Scientist: The target is a DNA-binding helix-turn-helix protein from Bacillota: MKNLKALMTKKNITQINLSVQIGVTQETISAYLNNKAKPSADTLIKIADYLNTTTDYLLERTDIDYSINNAFSSSLPQDELQLLDKYRNLSTIDKAKINSYIDGLNDK

The starting binder is a nanobody, numbered sequentially along its chain: QVQLVESGGGLVQPRGSLRLSCAASGFVSFIRTTSWYRQAPGKEREMVSTIFFRVGSTNYSDSVKGRFTISRDNAKNTVYLHMNSLKPEDTAVYYCNARGPLGSPWGQGTQVTVSS

The two are predicted to dock like this:
Amino acid sequence: MKNLKALMTKKNITQINLSVQIGVTQETISAYLNNKAKPSADTLIKIADYLNTTTDYLLERTDIDYSINNAFSSSLPQDELQLLDKYRNLSTIDKAKINSYIDGLNDK
Amino acid sequence: QVQLVESGGGLVQPRGSLRLSCAASGFVSFIRTTSWYRQAPGKEREMVSTIFFRVGSTNYSDSVKGRFTISRDNAKNTVYLHMNSLKPEDTAVYYCNARGPLGSPWGQGTQVTVSS
């Protein structure tokens, strides 16, 4: 996993530090880095969320250490970030109400 | 931006219990993990526990396993550290740290003192 190794170096995160955060042994992290073992899906998600990266980057499906959420979030004006945050906290029913309200405003 | 406020610290006798709170405000839906760290005088800051929001798993340092429990109240955007069987060695300033795409803020810390 060359991309994981590169990211750990960039962020100055040791194998020991990552192992403690993720809840695996240092030897397990070394095995991941040397392609001697593969992380489970849940472990991969934990690594991605801790390192603020994507599972695609960790799995080498892309060479770009670029989270869509990071790019989307960092490029939005503050009012749009606030709106998105409020929307994410709504129930499915209340999301539908918001979508209907927005549709109504556009049809005025 | 995300702001974190710790509370629940105090003075407690050995083998006592405390519950620390880490209340998050601002753009809280972007938080991916929350960790508790602690720092005793003259010592390095160390990880105590981490909760991973998406997978729902928790991790603990060896020094607190079986005594501390991390949990989350999603409705209140608050992460708790339930500390049981407290020892004088647990005396430290406890900090919460959130990680996500909008940054990795720290709280100001809350003092926990276990009398010797």

Colleague: All structures and binding changes here are computed predictions, not measurements.

Scientist: The first step changes the binder's T to V at position 33 in CDR1 and L to I at position 102 in CDR3. T33 rests against target D49, and L102 against target S73. What happens?

Colleague: The pair is predicted to be helpful and becomes the running best. V33 keeps that contact without a hydroxyl, while I102 only grazes target S73. The contacts don't explain the gain.

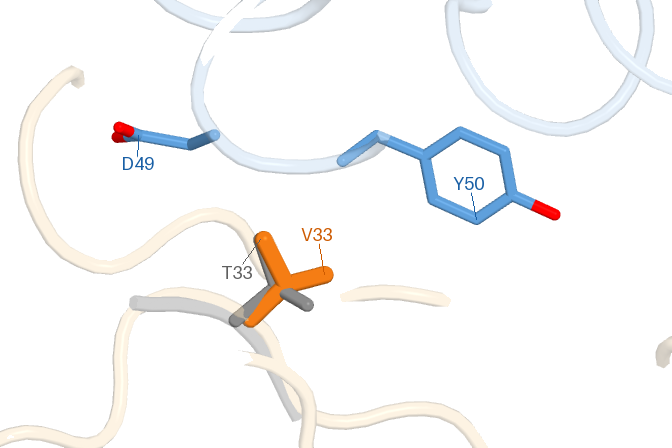
T to V at position 33 near target D49 and Y50, with the old side chain gray, the new one orange and target residues blue. These views use one predicted model apiece and draw its polar contacts as dashes; the description keeps to bonds found in a majority of the models.

Scientist: Next, in CDR1, S to H at position 29 and F to Y at position 30? S29 hydrogen-bonds to target D85 and R88, and F30 lies against target L84 and D85.

Colleague: That is predicted to be harmless but no improvement, so the running best stays. H29 hydrogen-bonds to target N89 instead, and Y30 brushes target F72 and R88. Binder R32 no longer sits near the like-charged target R88, perhaps offsetting the lost contacts.

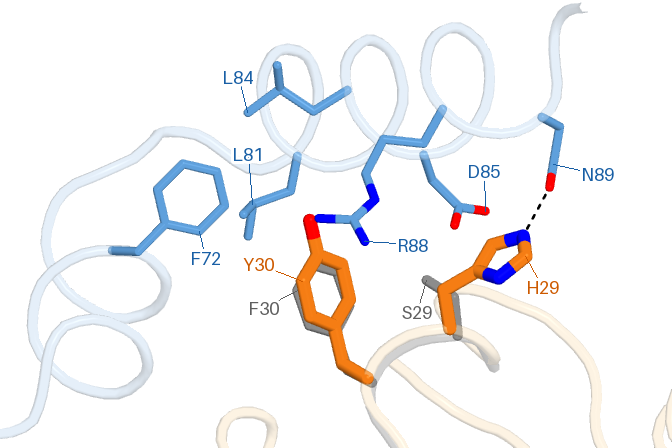
Mutations at positions 29 and 30, with target L84, D85, R88 and N89.

Scientist: What about V to L at position 33, F to M at position 52 and R to E at position 99? V33 touches target D49, F52 in CDR2 covers target Q21, I22 and K46, and R99 in CDR3 hydrogen-bonds to target Y50's backbone.

Colleague: This is a far poorer predicted binder, with no reliable placement on the target. Flexible methionine may replace the flat ring badly, but the mutations can't be separated.

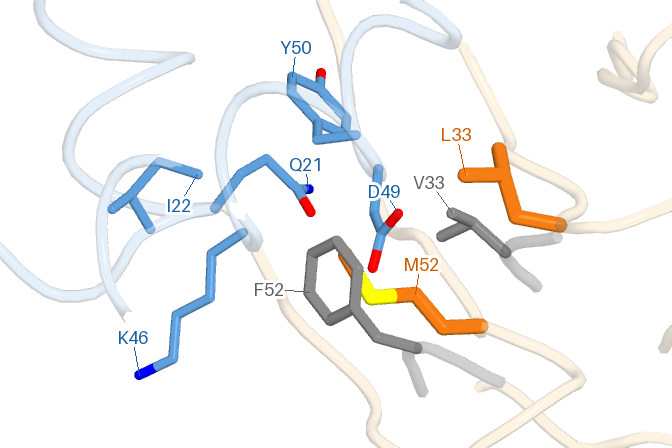
Mutations at positions 33 and 52, with target Q21, I22, K46 and D49.

Scientist: Then F to Y at position 27, F to L at position 52 and R to K at position 99? F27 in CDR1 lies along target Q78, L81, Q82 and D85; the other two sit as before.

Colleague: Affinity is expected to fall sharply, and the binding geometry is uncertain. These swaps look conservative, but leucine lacks the ring and lysine has fewer hydrogen-bond donors than arginine, so either might matter.

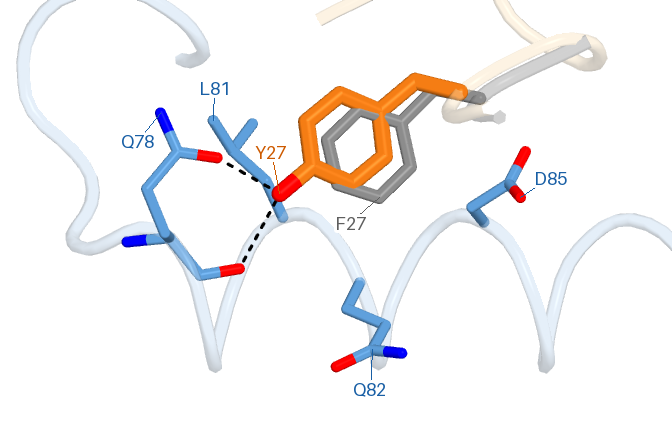
F to Y at position 27, with target Q78, L81, Q82 and D85.

Scientist: Suppose F to Y at position 27 comes with S to Y at position 29 and S to D at position 57. F27 and S29 both contact target D85, while S57 in CDR2 grazes target K46.

Colleague: Predicted affinity is about unchanged, so nothing carries forward. Y27 retains only target Q78, Y29 hydrogen-bonds to target D85, and D57 forms a salt bridge with target K46. Gains and losses may cancel.

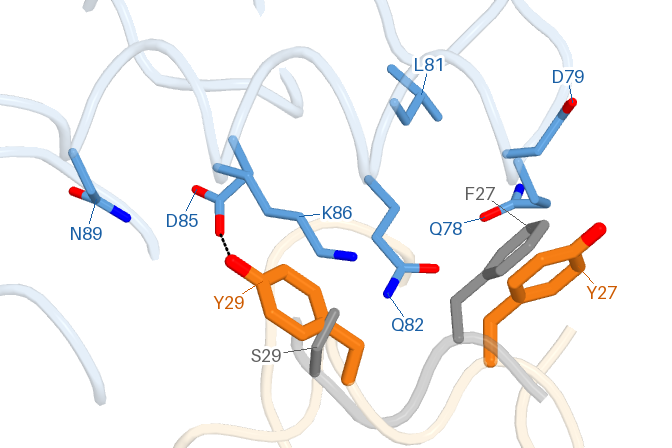
Mutations at positions 27 and 29, with target Q78, Q82, D85 and K86.

Scientist: Within and around CDR2, how about T to S at position 50, F to G at position 52 and N to Y at position 59? T50 hydrogen-bonds to target Q21, F52 lies beside it, and N59 skims target V20 through G23.

Colleague: They are predicted to be very harmful, leaving no trustworthy pose. Glycine removes the side chain altogether, plausibly leaving a gap over target I22 and K46.

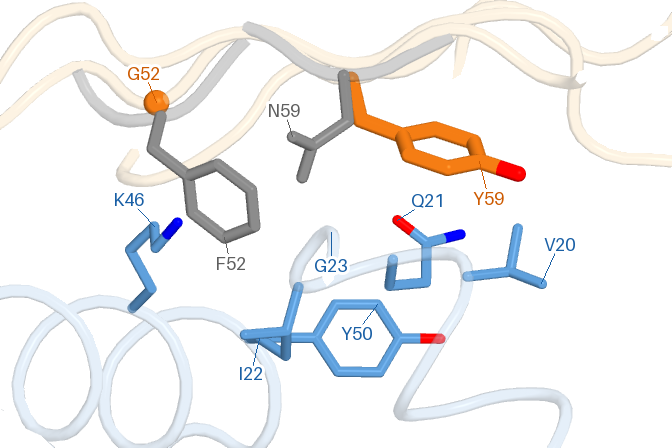
Mutations at positions 52 and 59 overlaid on the earlier pose, with target Q21, I22 and K46.

Scientist: And F to L at position 30, S to D at position 57 and R to E at position 99? Currently F30 meets target L84 and D85, S57 brushes target K46, and R99 bonds to target Y50's backbone.

Colleague: This combination is expected to enhance affinity and becomes the running best. L30 settles against target L81, Q82 and D85, D57 pairs with target K46, and E99 rests on target Y50 without the hydrogen bond. Binder F27 and S29 lose some contacts. Better charge matching may help, though the same salt bridge brought no net gain in step five.

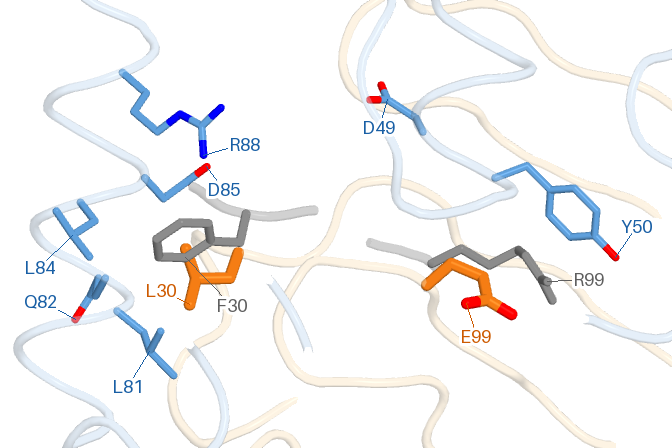
Mutations at positions 30 and 99, with target Y50, L81, Q82 and D85.

Scientist: Now S to D at position 29, F to Y at position 53 and G to D at position 56? S29 hydrogen-bonds to target Q82; the two CDR2 residues have no stable contact.

Colleague: The result is a better predicted binder, and all three join the running best. None of the new residues touches the target consistently, so contacts don't account for it.

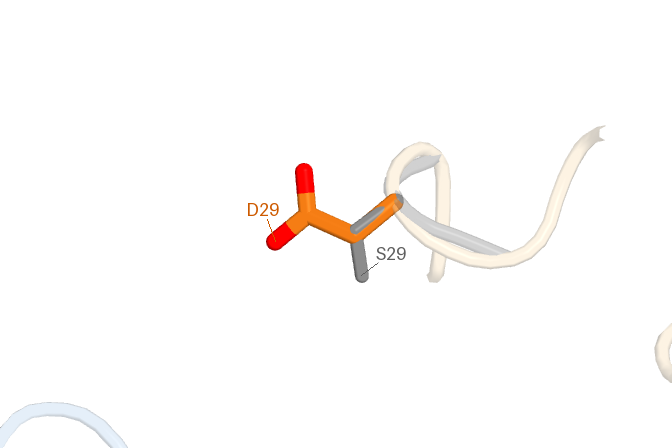
S to D at position 29, with the old binder overlaid on the new pose and no target residue close enough to draw.

Scientist: What follows from F to E at position 52, R to Y at position 54 and V to P at position 55? F52 packs against target I22 and K46, R54 forms a salt bridge with target D49, and V55 nestles against target D42, I45 and K46.

Colleague: A large loss of affinity is expected, with no dependable pose. The mutations put charge on a nonpolar contact, remove an ion pair and constrain the loop, any of which could hurt.

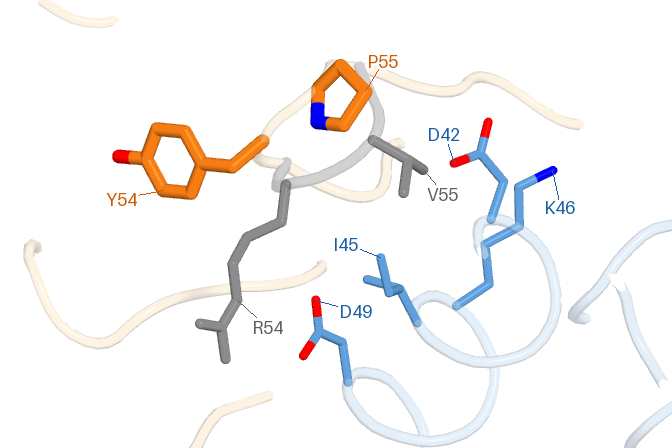
Mutations at positions 54 and 55 overlaid on the earlier pose, with target D42, I45, K46 and D49.

Scientist: Consider D to L at position 57 and I to D at position 102. D57 pairs with target K46, while I102 now has no lasting contact.

Colleague: Together they are predicted to be strongly harmful, and the complex is poorly defined. Leucine cannot make the salt bridge, a possible cause, though D102 may contribute.

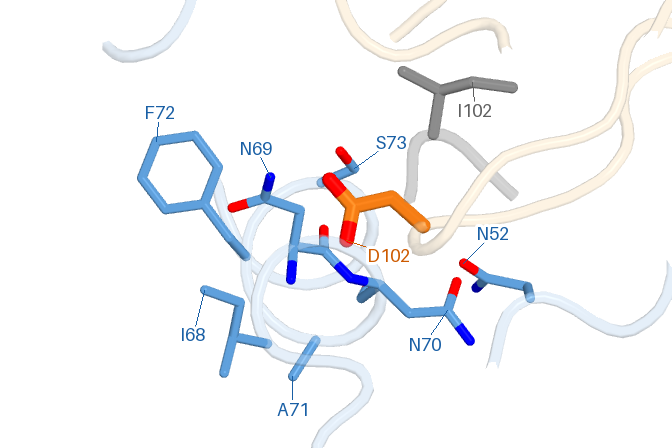
I to D at position 102 overlaid on the earlier pose, with target N52 and I68 through S73.

Scientist: How do F to W at position 52 and P to Y at position 101 fare? F52 sits on target I22 and K46, and P101 in CDR3 grazes target N52 and N70.

Colleague: They make a much poorer predicted binder. Yet W52 adds contact with target Q21 and a hydrogen bond to target K46's backbone, while Y101 reaches target I68, N69 and D85. The added contacts don't explain the loss; the larger rings may strain the fit.

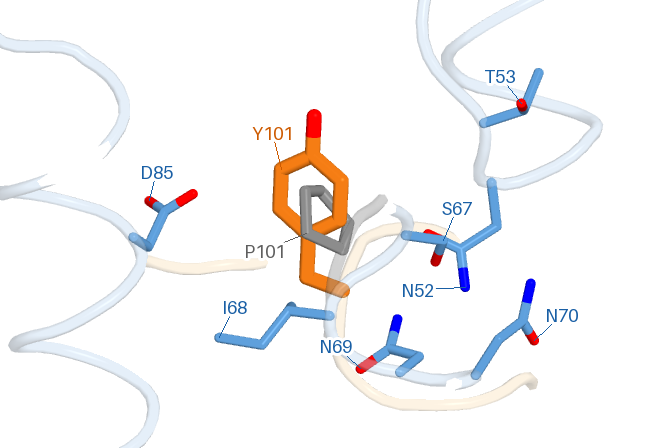
P to Y at position 101, with target N52, I68, N69, N70 and D85.

Scientist: Take T to G at position 50, D to W at position 57 and I to A at position 102. T50 bonds to target Q21, D57 to target K46, and I102 makes no steady contact.

Colleague: These are expected to reduce affinity greatly. G50 loses contact, W57 spreads over target I22, G23 and K46 without a salt bridge, and A102 brushes target Q78. Binder N59 also loses its bond to target Q21, and binder V55 leaves target D42. Extra bulk apparently cannot replace those polar interactions.

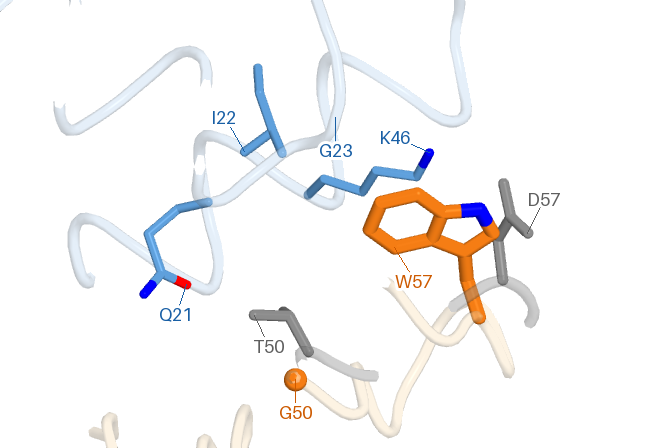
Mutations at positions 50 and 57, with target Q21, I22, G23 and K46.

Scientist: In CDR3, what of E to N at position 99 and P to F at position 101? E99 leans on target Y50, and P101 skims target N52 and N70.

Colleague: The pair is predicted to be harmful and is dropped. N99 only grazes target D49, Y50 and N52, F101 finds no stable partner, and binder G100 loses its backbone hydrogen bond to target N52. A shorter side chain and the loss of proline's rigidity may loosen the loop.

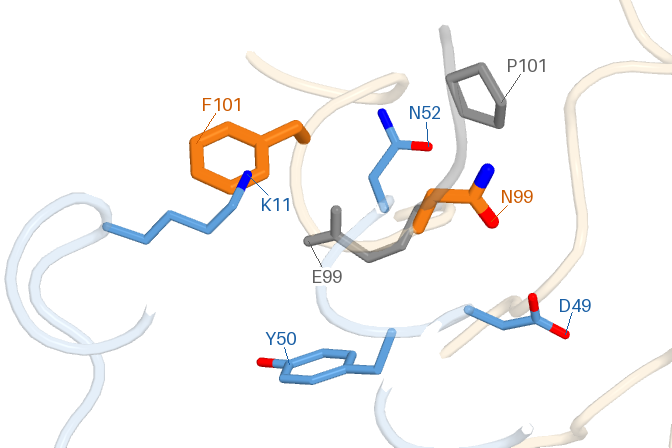
Mutations at positions 99 and 101, with the old binder overlaid on the new pose, near target D49, Y50 and N52.

Scientist: And F to M at position 52 with N to Y at position 59? F52 covers target I22 and K46, and N59 now hydrogen-bonds to the backbone of target V20 and Q21.

Colleague: That variant is a far poorer predicted binder, without a credible pose. Tyrosine may be too long to copy the amide's bonds, and methionine again removes the ring.

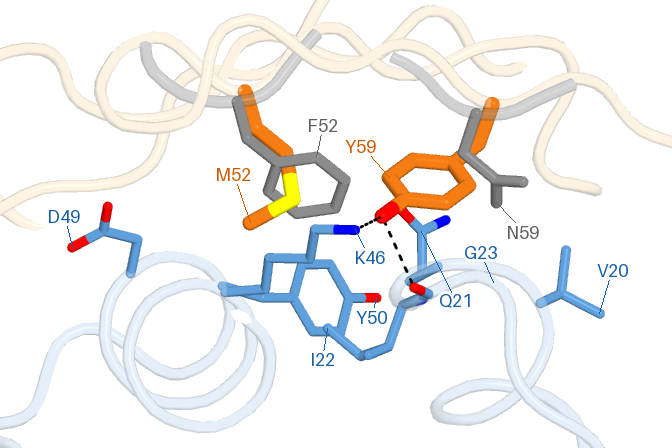
Mutations at positions 52 and 59, with target V20, Q21, I22 and K46.

Scientist: What about R to Y at position 32 and T to H at position 50? R32 in CDR1 lies against target D49, and T50 bonds to target Q21.

Colleague: Expected affinity drops steeply, and no pose is convincing. Tyrosine removes a positive charge beside an acid, while histidine may crowd target Q21.

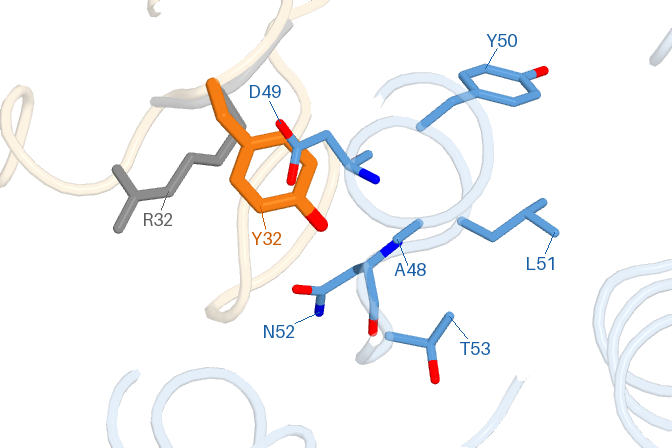
R to Y at position 32 overlaid on the earlier pose, with target A48 through T53.

Scientist: Next come F to Y at position 27, S to A at position 35 and G to D at position 100. F27 brushes target L81, S35 in CDR1 hydrogen-bonds to target Q21, and G100's backbone bonds to target N52.

Colleague: The set is predicted to be very harmful. Y27 has no steady contact, A35 merely grazes target Q21, and binder M47 loses contact with that glutamine. D100 keeps the backbone bond, and binder E99 gains a hydrogen bond to target N52. Weaker contact around target Q21 is a plausible cause.

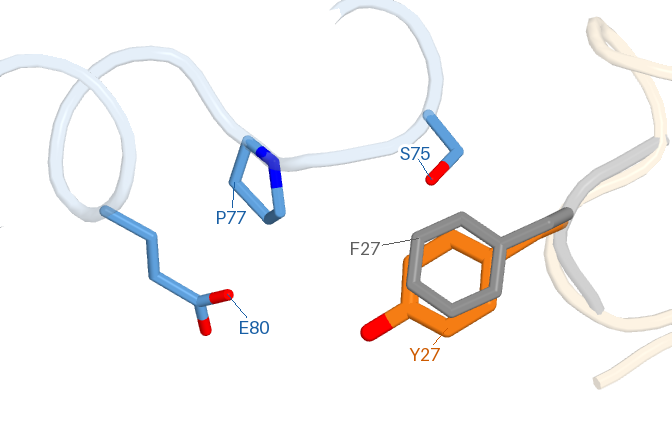
F to Y at position 27, with the old binder overlaid on the new pose, near target S75, P77 and E80.

Scientist: Suppose V to D at position 33 joins D to N at position 57. V33 touches target D49, and D57 pairs with target K46.

Colleague: This is expected to reduce affinity severely, leaving the placement uncertain. D33 would put acid beside acid, and N57 gives up the charge facing lysine, so both could worsen the electrostatics.

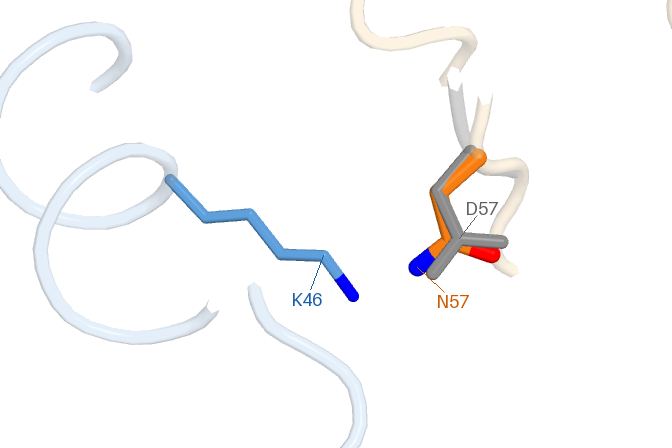
D to N at position 57 overlaid on the earlier pose, with target K46.

Scientist: How about L to T at position 30, F to T at position 52 and V to I at position 55? L30 no longer has a stable contact, F52 covers target I22 and K46, and V55 meets target D42, I45 and K46.

Colleague: It is a much poorer predicted binder, with no reliable pose. Threonine probably covers too little of the phenyl ring's patch, though the other mutations may share responsibility.

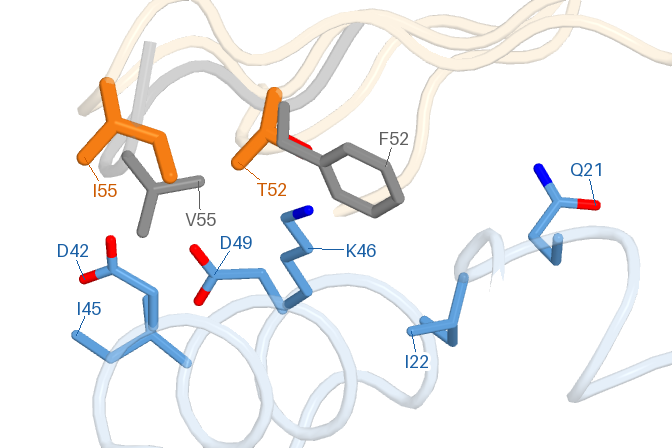
Mutations at positions 52 and 55 overlaid on the earlier pose, with target I22, D42, I45 and K46.

Scientist: Which design is best overall?

Colleague: The one from step eight, which also carries the mutations from steps one and seven. It is a far better predicted binder than the start, with a confidently modelled interface: QVQLVESGGGLVQPRGSLRLSCAASGFVDLIRVTSWYRQAPGKEREMVSTIFYRVDDTNYSDSVKGRFTISRDNAKNTVYLHMNSLKPEDTAVYYCNAEGPIGSPWGQGTQVTVSS

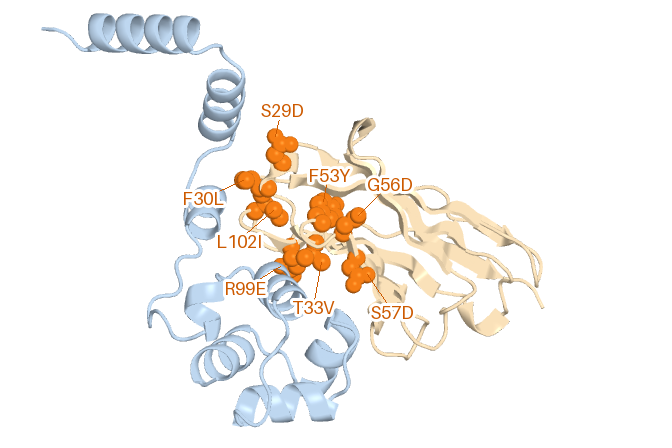
The final complex, with the target pale blue, the binder pale orange and side chains that differ from the start as orange spheres.

Scientist: So what does this target want from a binder?

Colleague: The predictions favor hydrogen-bonding groups around target Q21: binder S35, Y37 and T50, with N59 bonding to the nearby backbone and M47 packing alongside. They favor F52 and compact, nonpolar V55 against target I22, I45 and K46. Charges are best complementary, with binder D57 facing target K46 and binder R54 facing target D49, flanked by binder R32 and V33. In CDR3, E99 rests on target Y50 and G100's backbone bonds to target N52, while binder positions 27 to 30 end up contributing little direct contact.

The predictions argue against replacing binder F52 or D57, removing the hydroxyls facing target Q21, placing an acid beside target D49, or putting an aromatic ring at binder position 59 or 101. Every step combines mutations, so these individual preferences remain inferences.